Interviewer: What chemical problem does this site pose?

Designer: The target, a 4Fe-4S ferredoxin-type domain-containing protein from Syntrophobacteraceae, offers a mostly helical surface where greasy side chains lie among charged ones. A binder has to cover the former while accommodating the latter. Every structure and outcome here comes from computational prediction, and none is measured.

Interviewer: The target sequence is: MGATMEHTSTEIPLLRGDAGFAQEVTEGPGGDTLPLCYQCGTCTGCCPVGAVDDAFSPALIIQWIRLGLRERVLGSPKIWLCLQCHRCSFSCPQGVRFADINGTLRHMAVREGFVDAATAEKLAAVEKDLAALRCAVLERAMGKDPNTTPSTDELVREALRDLHG

The starting design, a 68-residue minibinder, is: QSFYELIEFVDYIHSSIHIELVKNKKFGLDEKTIEEIVKIFSVFFEAFEKNGGKIDYKEVFKKYKFKN

Each trial changes the best design so far, the parent. Take H18M. In the binder's first helix, His18 hydrogen-bonds to the backbone of target Trp80 and Leu81 and touches Leu83, Glu127 and Leu130. Does the substitution do anything to binding?

Designer: Yes, it is predicted to weaken it. Met18 keeps only Leu83 and Leu130. Methionine cannot replace the ring's hydrogen bonds, which probably anchor this helix.

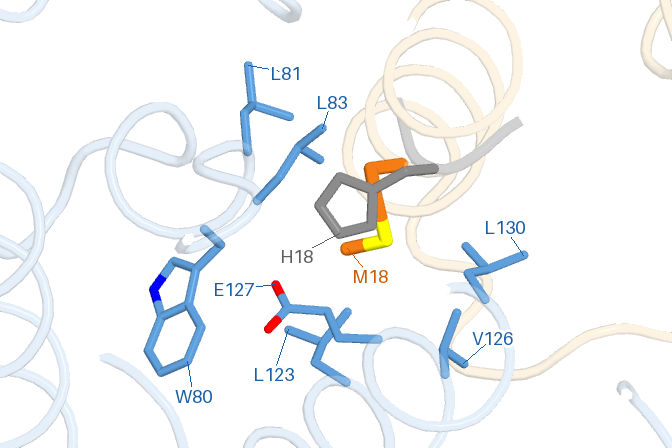
H18M near target Trp80, Leu81, Leu83 and Leu130, with the old side chain gray, the new one orange and target residues blue. Here and below, any dashes link polar atoms that lie close in one sampled model; a bond that most other predictions lack is treated as absent in the text.

Interviewer: Phe41, in the binder's second helix, rests on target Leu133 and Val137. Should I expect F41K to boost binding?

Designer: No, expect a steep decline. The prediction no longer settles on a reliable complex. A charge against these nonpolar residues is likely costly.

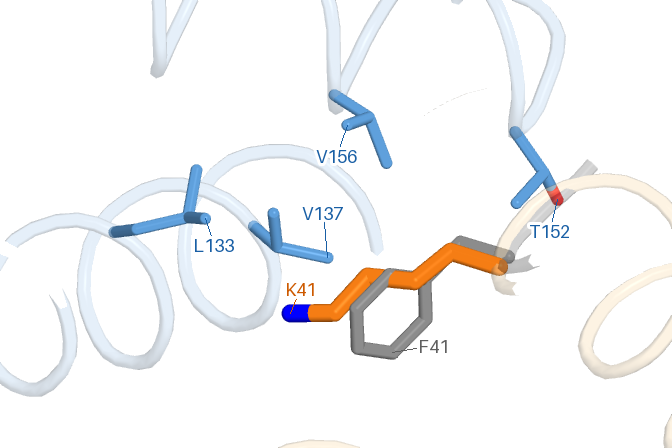
F41K with target Leu133, Val137, Thr152 and Val156.

Interviewer: Binder Phe9, in the first helix, has no consistent target contact. How does F9L stack up against the parent?

Designer: Ahead of it in predicted binding, so it becomes the parent. Leu9 has no regular partner on the target either, so contacts don't explain the gain.

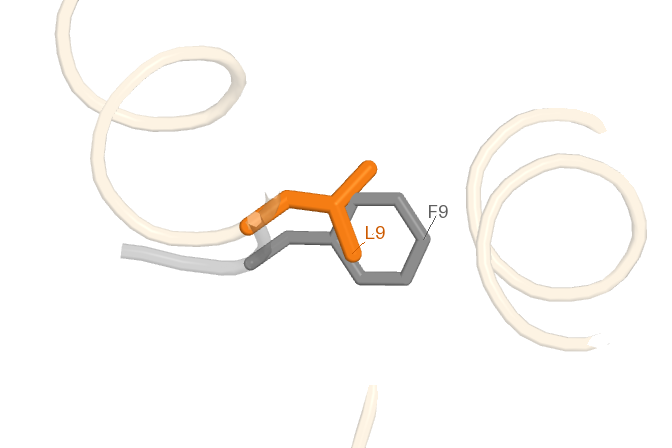
F9L, with no target residue near enough to draw.

Interviewer: Binder Phe45, in the second helix, lies against target Val137 and Thr152. Does F45V undermine what the parent does well?

Designer: Yes, predicted binding suffers badly. Val45 only grazes Thr152 and loses Val137. Valine seems too short to fill this space.

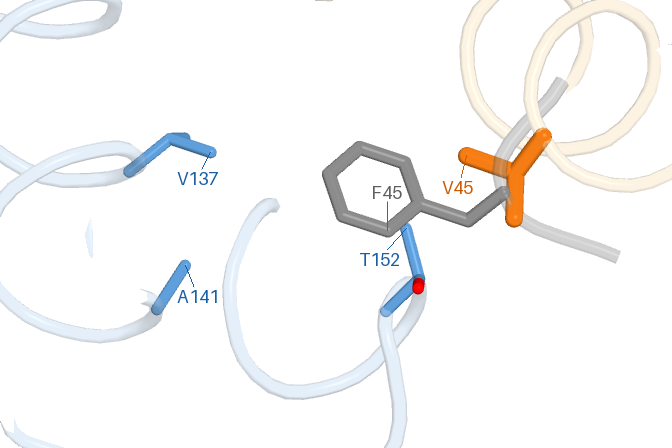
F45V with target Val137, Ala141 and Thr152.

Interviewer: On that helix, binder Val38 touches target Asp153, Val156 and Arg157. How does V38I fare?

Designer: About equally in the prediction, so the parent stays. Ile38 meets the same residues, and its extra carbon apparently adds little.

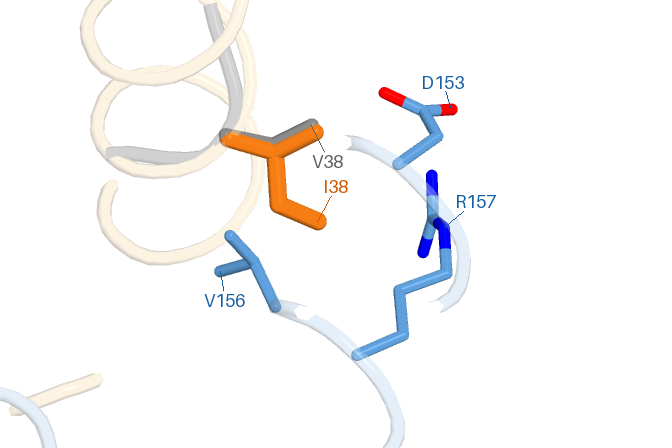
V38I with target Asp153, Val156 and Arg157.

Interviewer: Next is H14W+K23A+V38N. In the binder's first helix, His14 contacts target Leu83, Leu130 and Arg134, while Lys23 forms a salt bridge with Asp53 and touches Leu81. Val38 sits as before. Does binding survive intact?

Designer: No, it is predicted to weaken sharply. Trp14 adds target Cys85, Ala131 and a hydrogen bond to the Leu130 backbone. Ala23 loses its partners, and Asn38 hydrogen-bonds to Asp153 but leaves Arg157. The lost salt bridge or tryptophan's bulk could be responsible, though this trial cannot separate the substitutions.

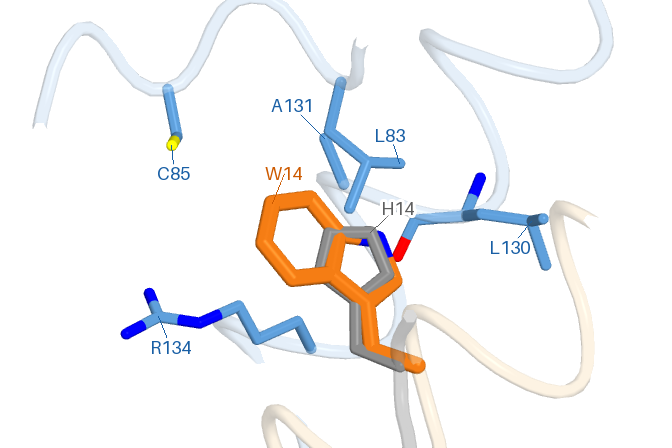
H14W with target Leu83, Cys85, Leu130, Ala131 and Arg134.

Interviewer: Does H14F alone, at that same spot among target Leu83, Leu130 and Arg134, do anything to binding?

Designer: Yes, it weakens it in the model. Phe14 trades Leu83 for Leu133. Histidine's smaller, polar ring may be a better fit between the leucines and the arginine.

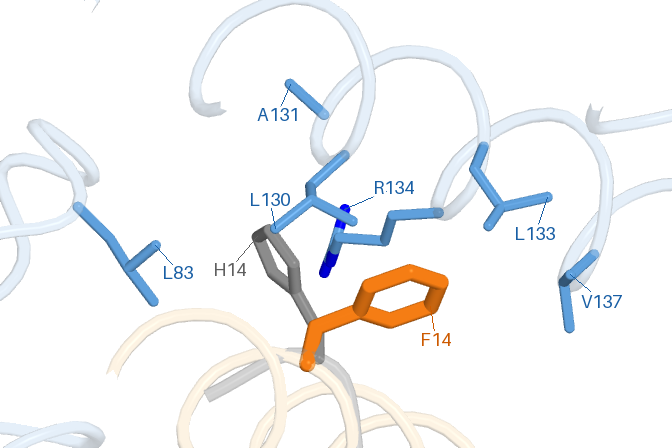
H14F with target Leu83, Leu130, Leu133 and Arg134.

Interviewer: Back to binder Val38, against target Asp153, Val156 and Arg157. Should I expect a boost from V38H?

Designer: No, expect no change. His38 hydrogen-bonds to Asp153, keeps the other partners and reaches Leu160. The new bond may merely repay the cost of shedding water.

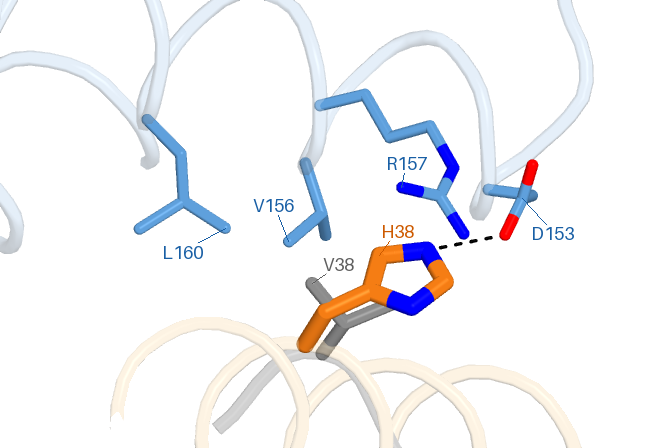
V38H with target Asp153, Val156, Arg157 and Leu160.

Interviewer: How does F45Y stack up, adding a hydroxyl to the binder ring that touches target Val137 and Thr152?

Designer: Far behind the parent in predicted binding. Tyr45 keeps Thr152 but loses Val137, as valine did. I infer a snug, nonpolar space that phenylalanine fills with no room for a hydroxyl.

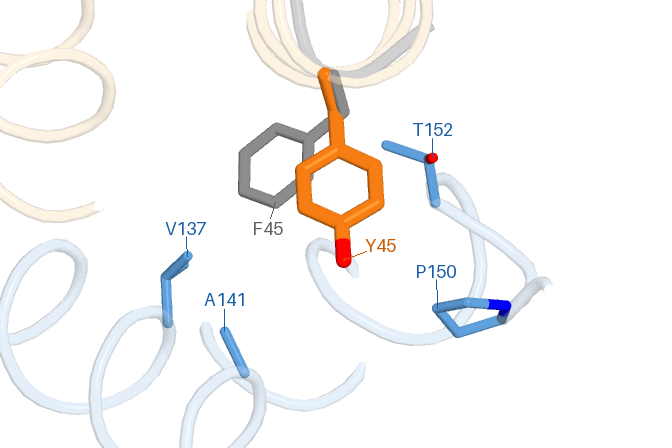
F45Y with target Val137, Ala141, Pro150 and Thr152.

Interviewer: Phe27, in a binder loop, leans on target Thr119, Lys122 and Leu123. Does F27D undermine the parent?

Designer: No, it is predicted to keep pace. Asp27 gives up Thr119 and Leu123 but forms a salt bridge with Lys122, plausibly an even exchange.

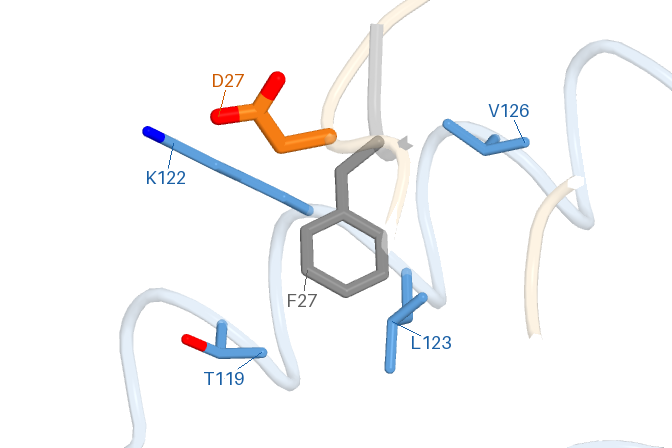
F27D with target Thr119, Lys122, Leu123 and Val126.

Interviewer: Consider Q1L+D11Y+E35R. Binder Gln1 has no lasting target contact. Asp11, in the first helix, forms salt bridges with target Arg87 and Arg134, and Glu35, in the second, with Arg157. How does this variant fare?

Designer: About equally, by prediction. Leu1 and Arg35 find no stable partner. Tyr11 lies against target Pro48, Cys85 and both arginines, hydrogen-bonding to Arg134. That packing may offset the lost salt bridges, but the individual effects are unknown.

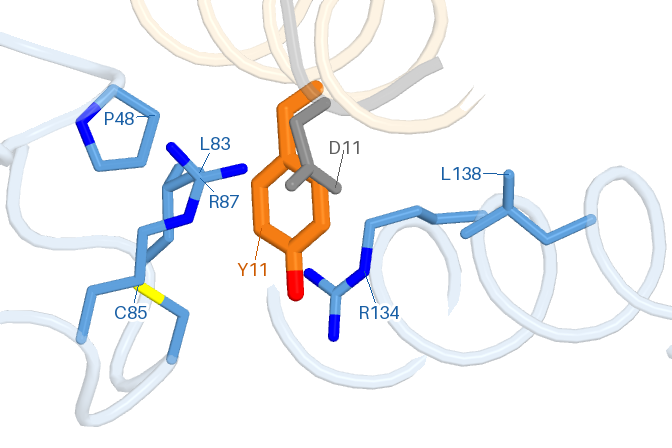
D11Y with target Pro48, Cys85, Arg87 and Arg134.

Interviewer: Phe61, in the binder's third helix, makes no steady contact with the target. Does binding survive F61Y?

Designer: Yes, and it is predicted to improve, making this the new parent. Tyr61 reaches target Val52, and binder Tyr12 picks up Ala51. The slightly longer side chain probably helps cover this nonpolar patch.

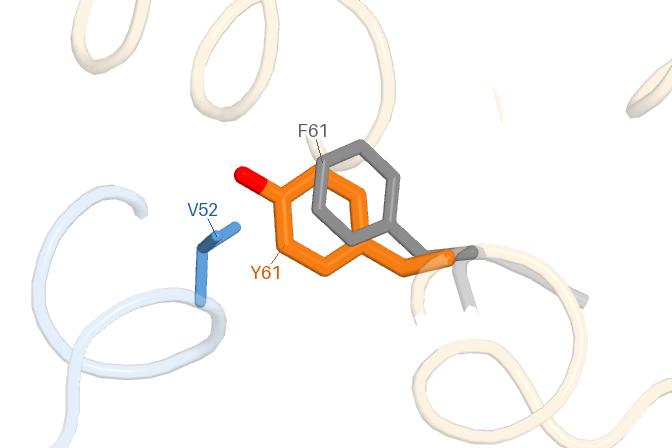
F61Y with target Val52.

Interviewer: Binder Ser15, in the first helix, hydrogen-bonds to the backbone of target Pro48. Does S15A do anything to binding?

Designer: Not really, the prediction is neutral, and the parent stands. Ala15 nestles against Pro48 and Val49, which seems to make up for the bond.

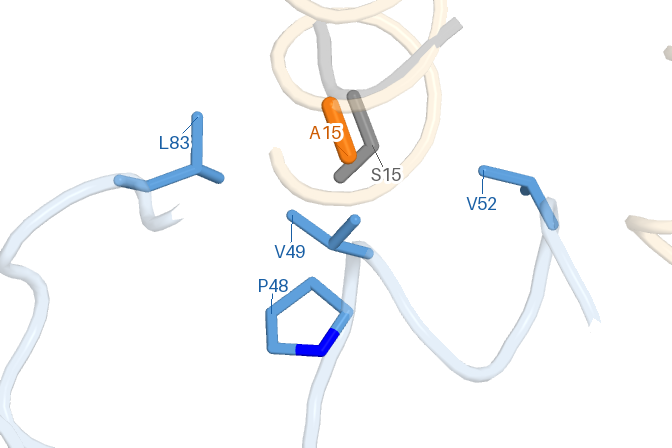
S15A with target Pro48, Val49, Val52 and Leu83.

Interviewer: L6V+Y12L+S16F all fall in the binder's first helix. Leu6 touches target Ala141 and Met142, Tyr12 covers Ala51 and Val52, and Ser16 brushes Val52. Should I expect a boost?

Designer: No, expect a decline. Phe16 settles on Val52, but Val6 loses Ala141 and Leu12 only skims its neighbours. The shortened side chains may cost more than the new ring adds, though none is tested alone.

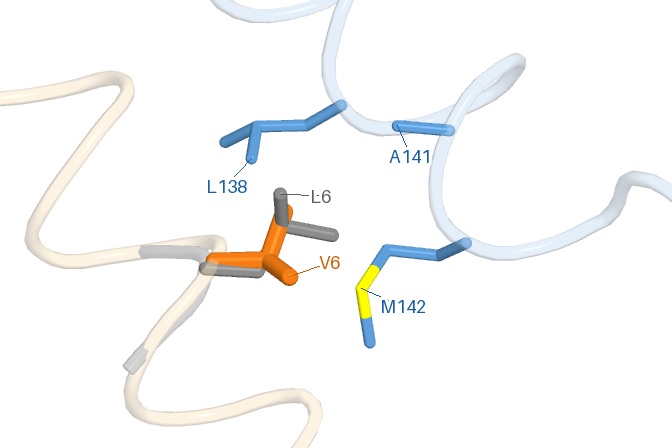
L6V with target Leu138, Ala141 and Met142.

Interviewer: In Y12K+S15A+S42N, binder Tyr12 and Ser15 start from the contacts just described, while Ser42, in the second helix, is only just in reach of target Thr152 and Asp153. How does it stack up?

Designer: Roughly level in predicted binding. Lys12 lies along target Pro48, Ala51 and Val52, but brings its charge near Arg87. Ala15 again meets Pro48 and Val49, and Asn42 hydrogen-bonds to Thr152. Repulsion and new contacts may cancel.

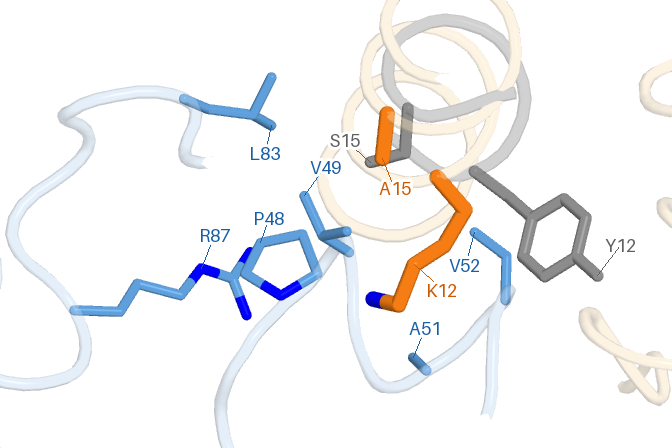
Y12K and S15A with target Pro48, Val49, Ala51, Val52 and Arg87.

Interviewer: Binder Val38 still faces target Asp153, Val156 and Arg157. Does V38Y undermine the parent?

Designer: Yes, predicted binding falls. Tyr38 hydrogen-bonds to Asp153 and Arg157 and reaches Leu160, yet binder Leu6, His18 and Leu21 lose target Met142, Leu130 and Val126, respectively. Since isoleucine and histidine are tolerated, this larger ring may nudge the first helix out of place.

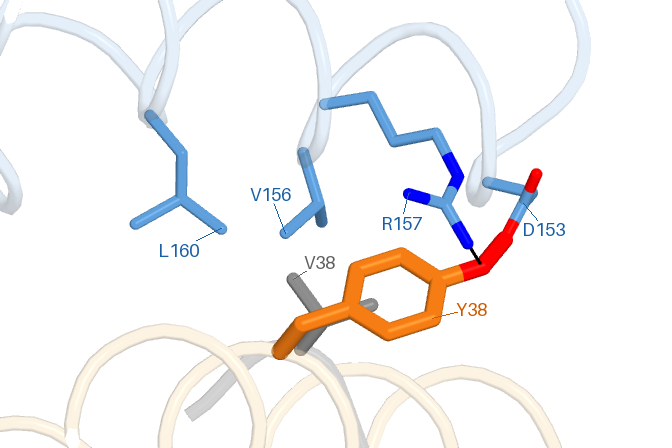
V38Y with target Asp153, Val156, Arg157 and Leu160.

Interviewer: Now F3K+F27Y+F41Y. In the binder, Phe3 of the first helix touches target Met142, Phe27 meets Thr119, Lys122 and Leu123, and Phe41 now rests on Val137 and Val156. How does this variant fare?

Designer: It fares better in the prediction and becomes the parent. Each new residue keeps its predecessor's partners, and binder Phe45 gains contact with Val137, while a few contacts elsewhere fade. Adding polarity while preserving packing may help, but contacts don't clearly explain the gain, and no single substitution can take credit.

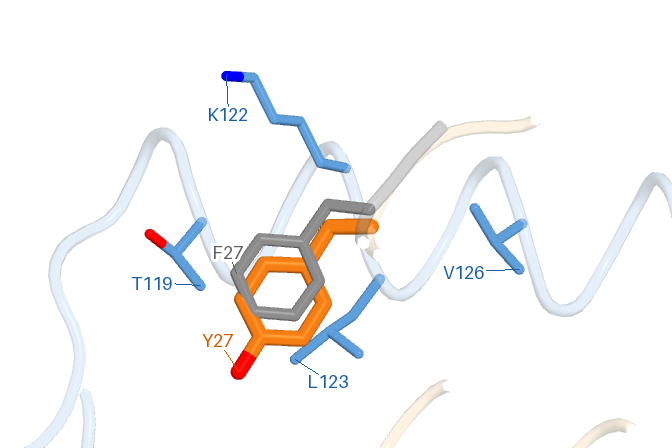
F27Y with target Thr119, Lys122, Leu123 and Val126.

Interviewer: Take L6E+K23L+S42A. Binder Leu6 sits on target Ala141 and Met142, Lys23 pairs with Asp53, and Ser42 grazes Thr152 and Asp153. Does binding survive intact?

Designer: No, it is predicted to weaken drastically, with no trustworthy placement to read contacts from. Glutamate would put a charge on a greasy patch, and leucine cannot keep the salt bridge. Either could matter, and I can't apportion the loss.

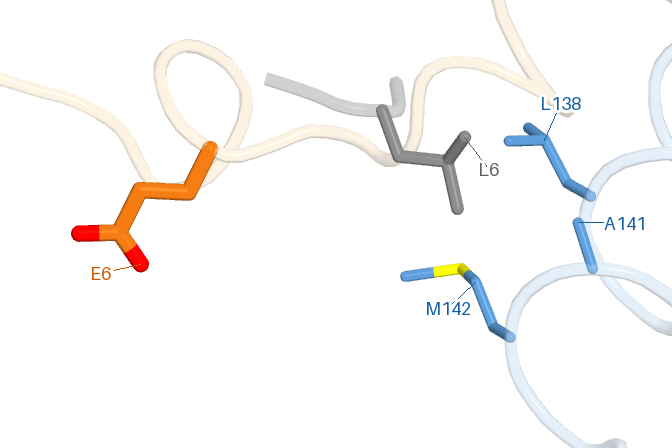
L6E, laid onto the earlier design's pose, with target Leu138, Ala141 and Met142.

Interviewer: Which design is best overall?

Designer: The one carrying F3K+F9L+F27Y+F41Y+F61Y. Its predicted binding is far better than the start's, and its interface is modelled with confidence.

Its sequence is: QSKYELIELVDYIHSSIHIELVKNKKYGLDEKTIEEIVKIYSVFFEAFEKNGGKIDYKEVYKKYKFKN

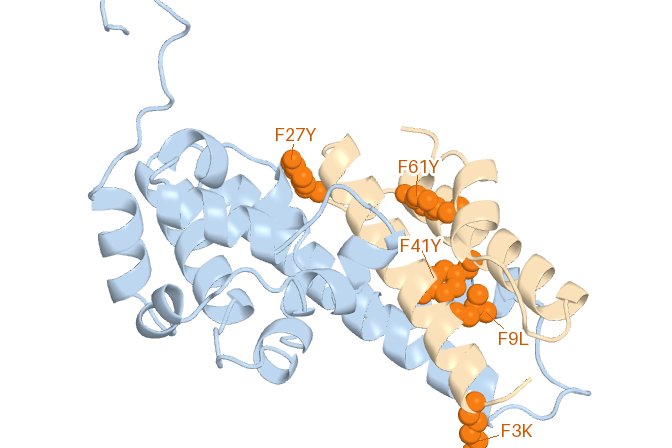
The whole final complex, with the target pale blue, the binder pale orange and side chains that differ from the start as orange spheres.

Interviewer: So what does this target want from a binder?

Designer: In the first helix, the predictions favor His18 for hydrogen bonds to the backbone of target Trp80 and Leu81, and His14 beside target Leu83 and Arg134. In the second, they favor aromatic rings by target Val137: phenylalanine at binder position 45, and phenylalanine or tyrosine at 41. Binder Tyr61 helps cover target Val52, and Leu9 is preferred for reasons the contacts don't reveal.

Binder Leu6 on the greasy patch and Lys23 opposite target Asp53 look worth keeping, though that evidence comes only from combined substitutions. There is more freedom elsewhere in the binder: position 15 takes serine or alanine, 27 a ring or aspartate, and 38 valine, isoleucine or histidine.

The predictions argue against lysine at 41, shrinking or hydroxylating Phe45, tyrosine at 38, and nonpolar replacements for either histidine. Extra contacts at one position are worth having only if the rest of the interface stays seated.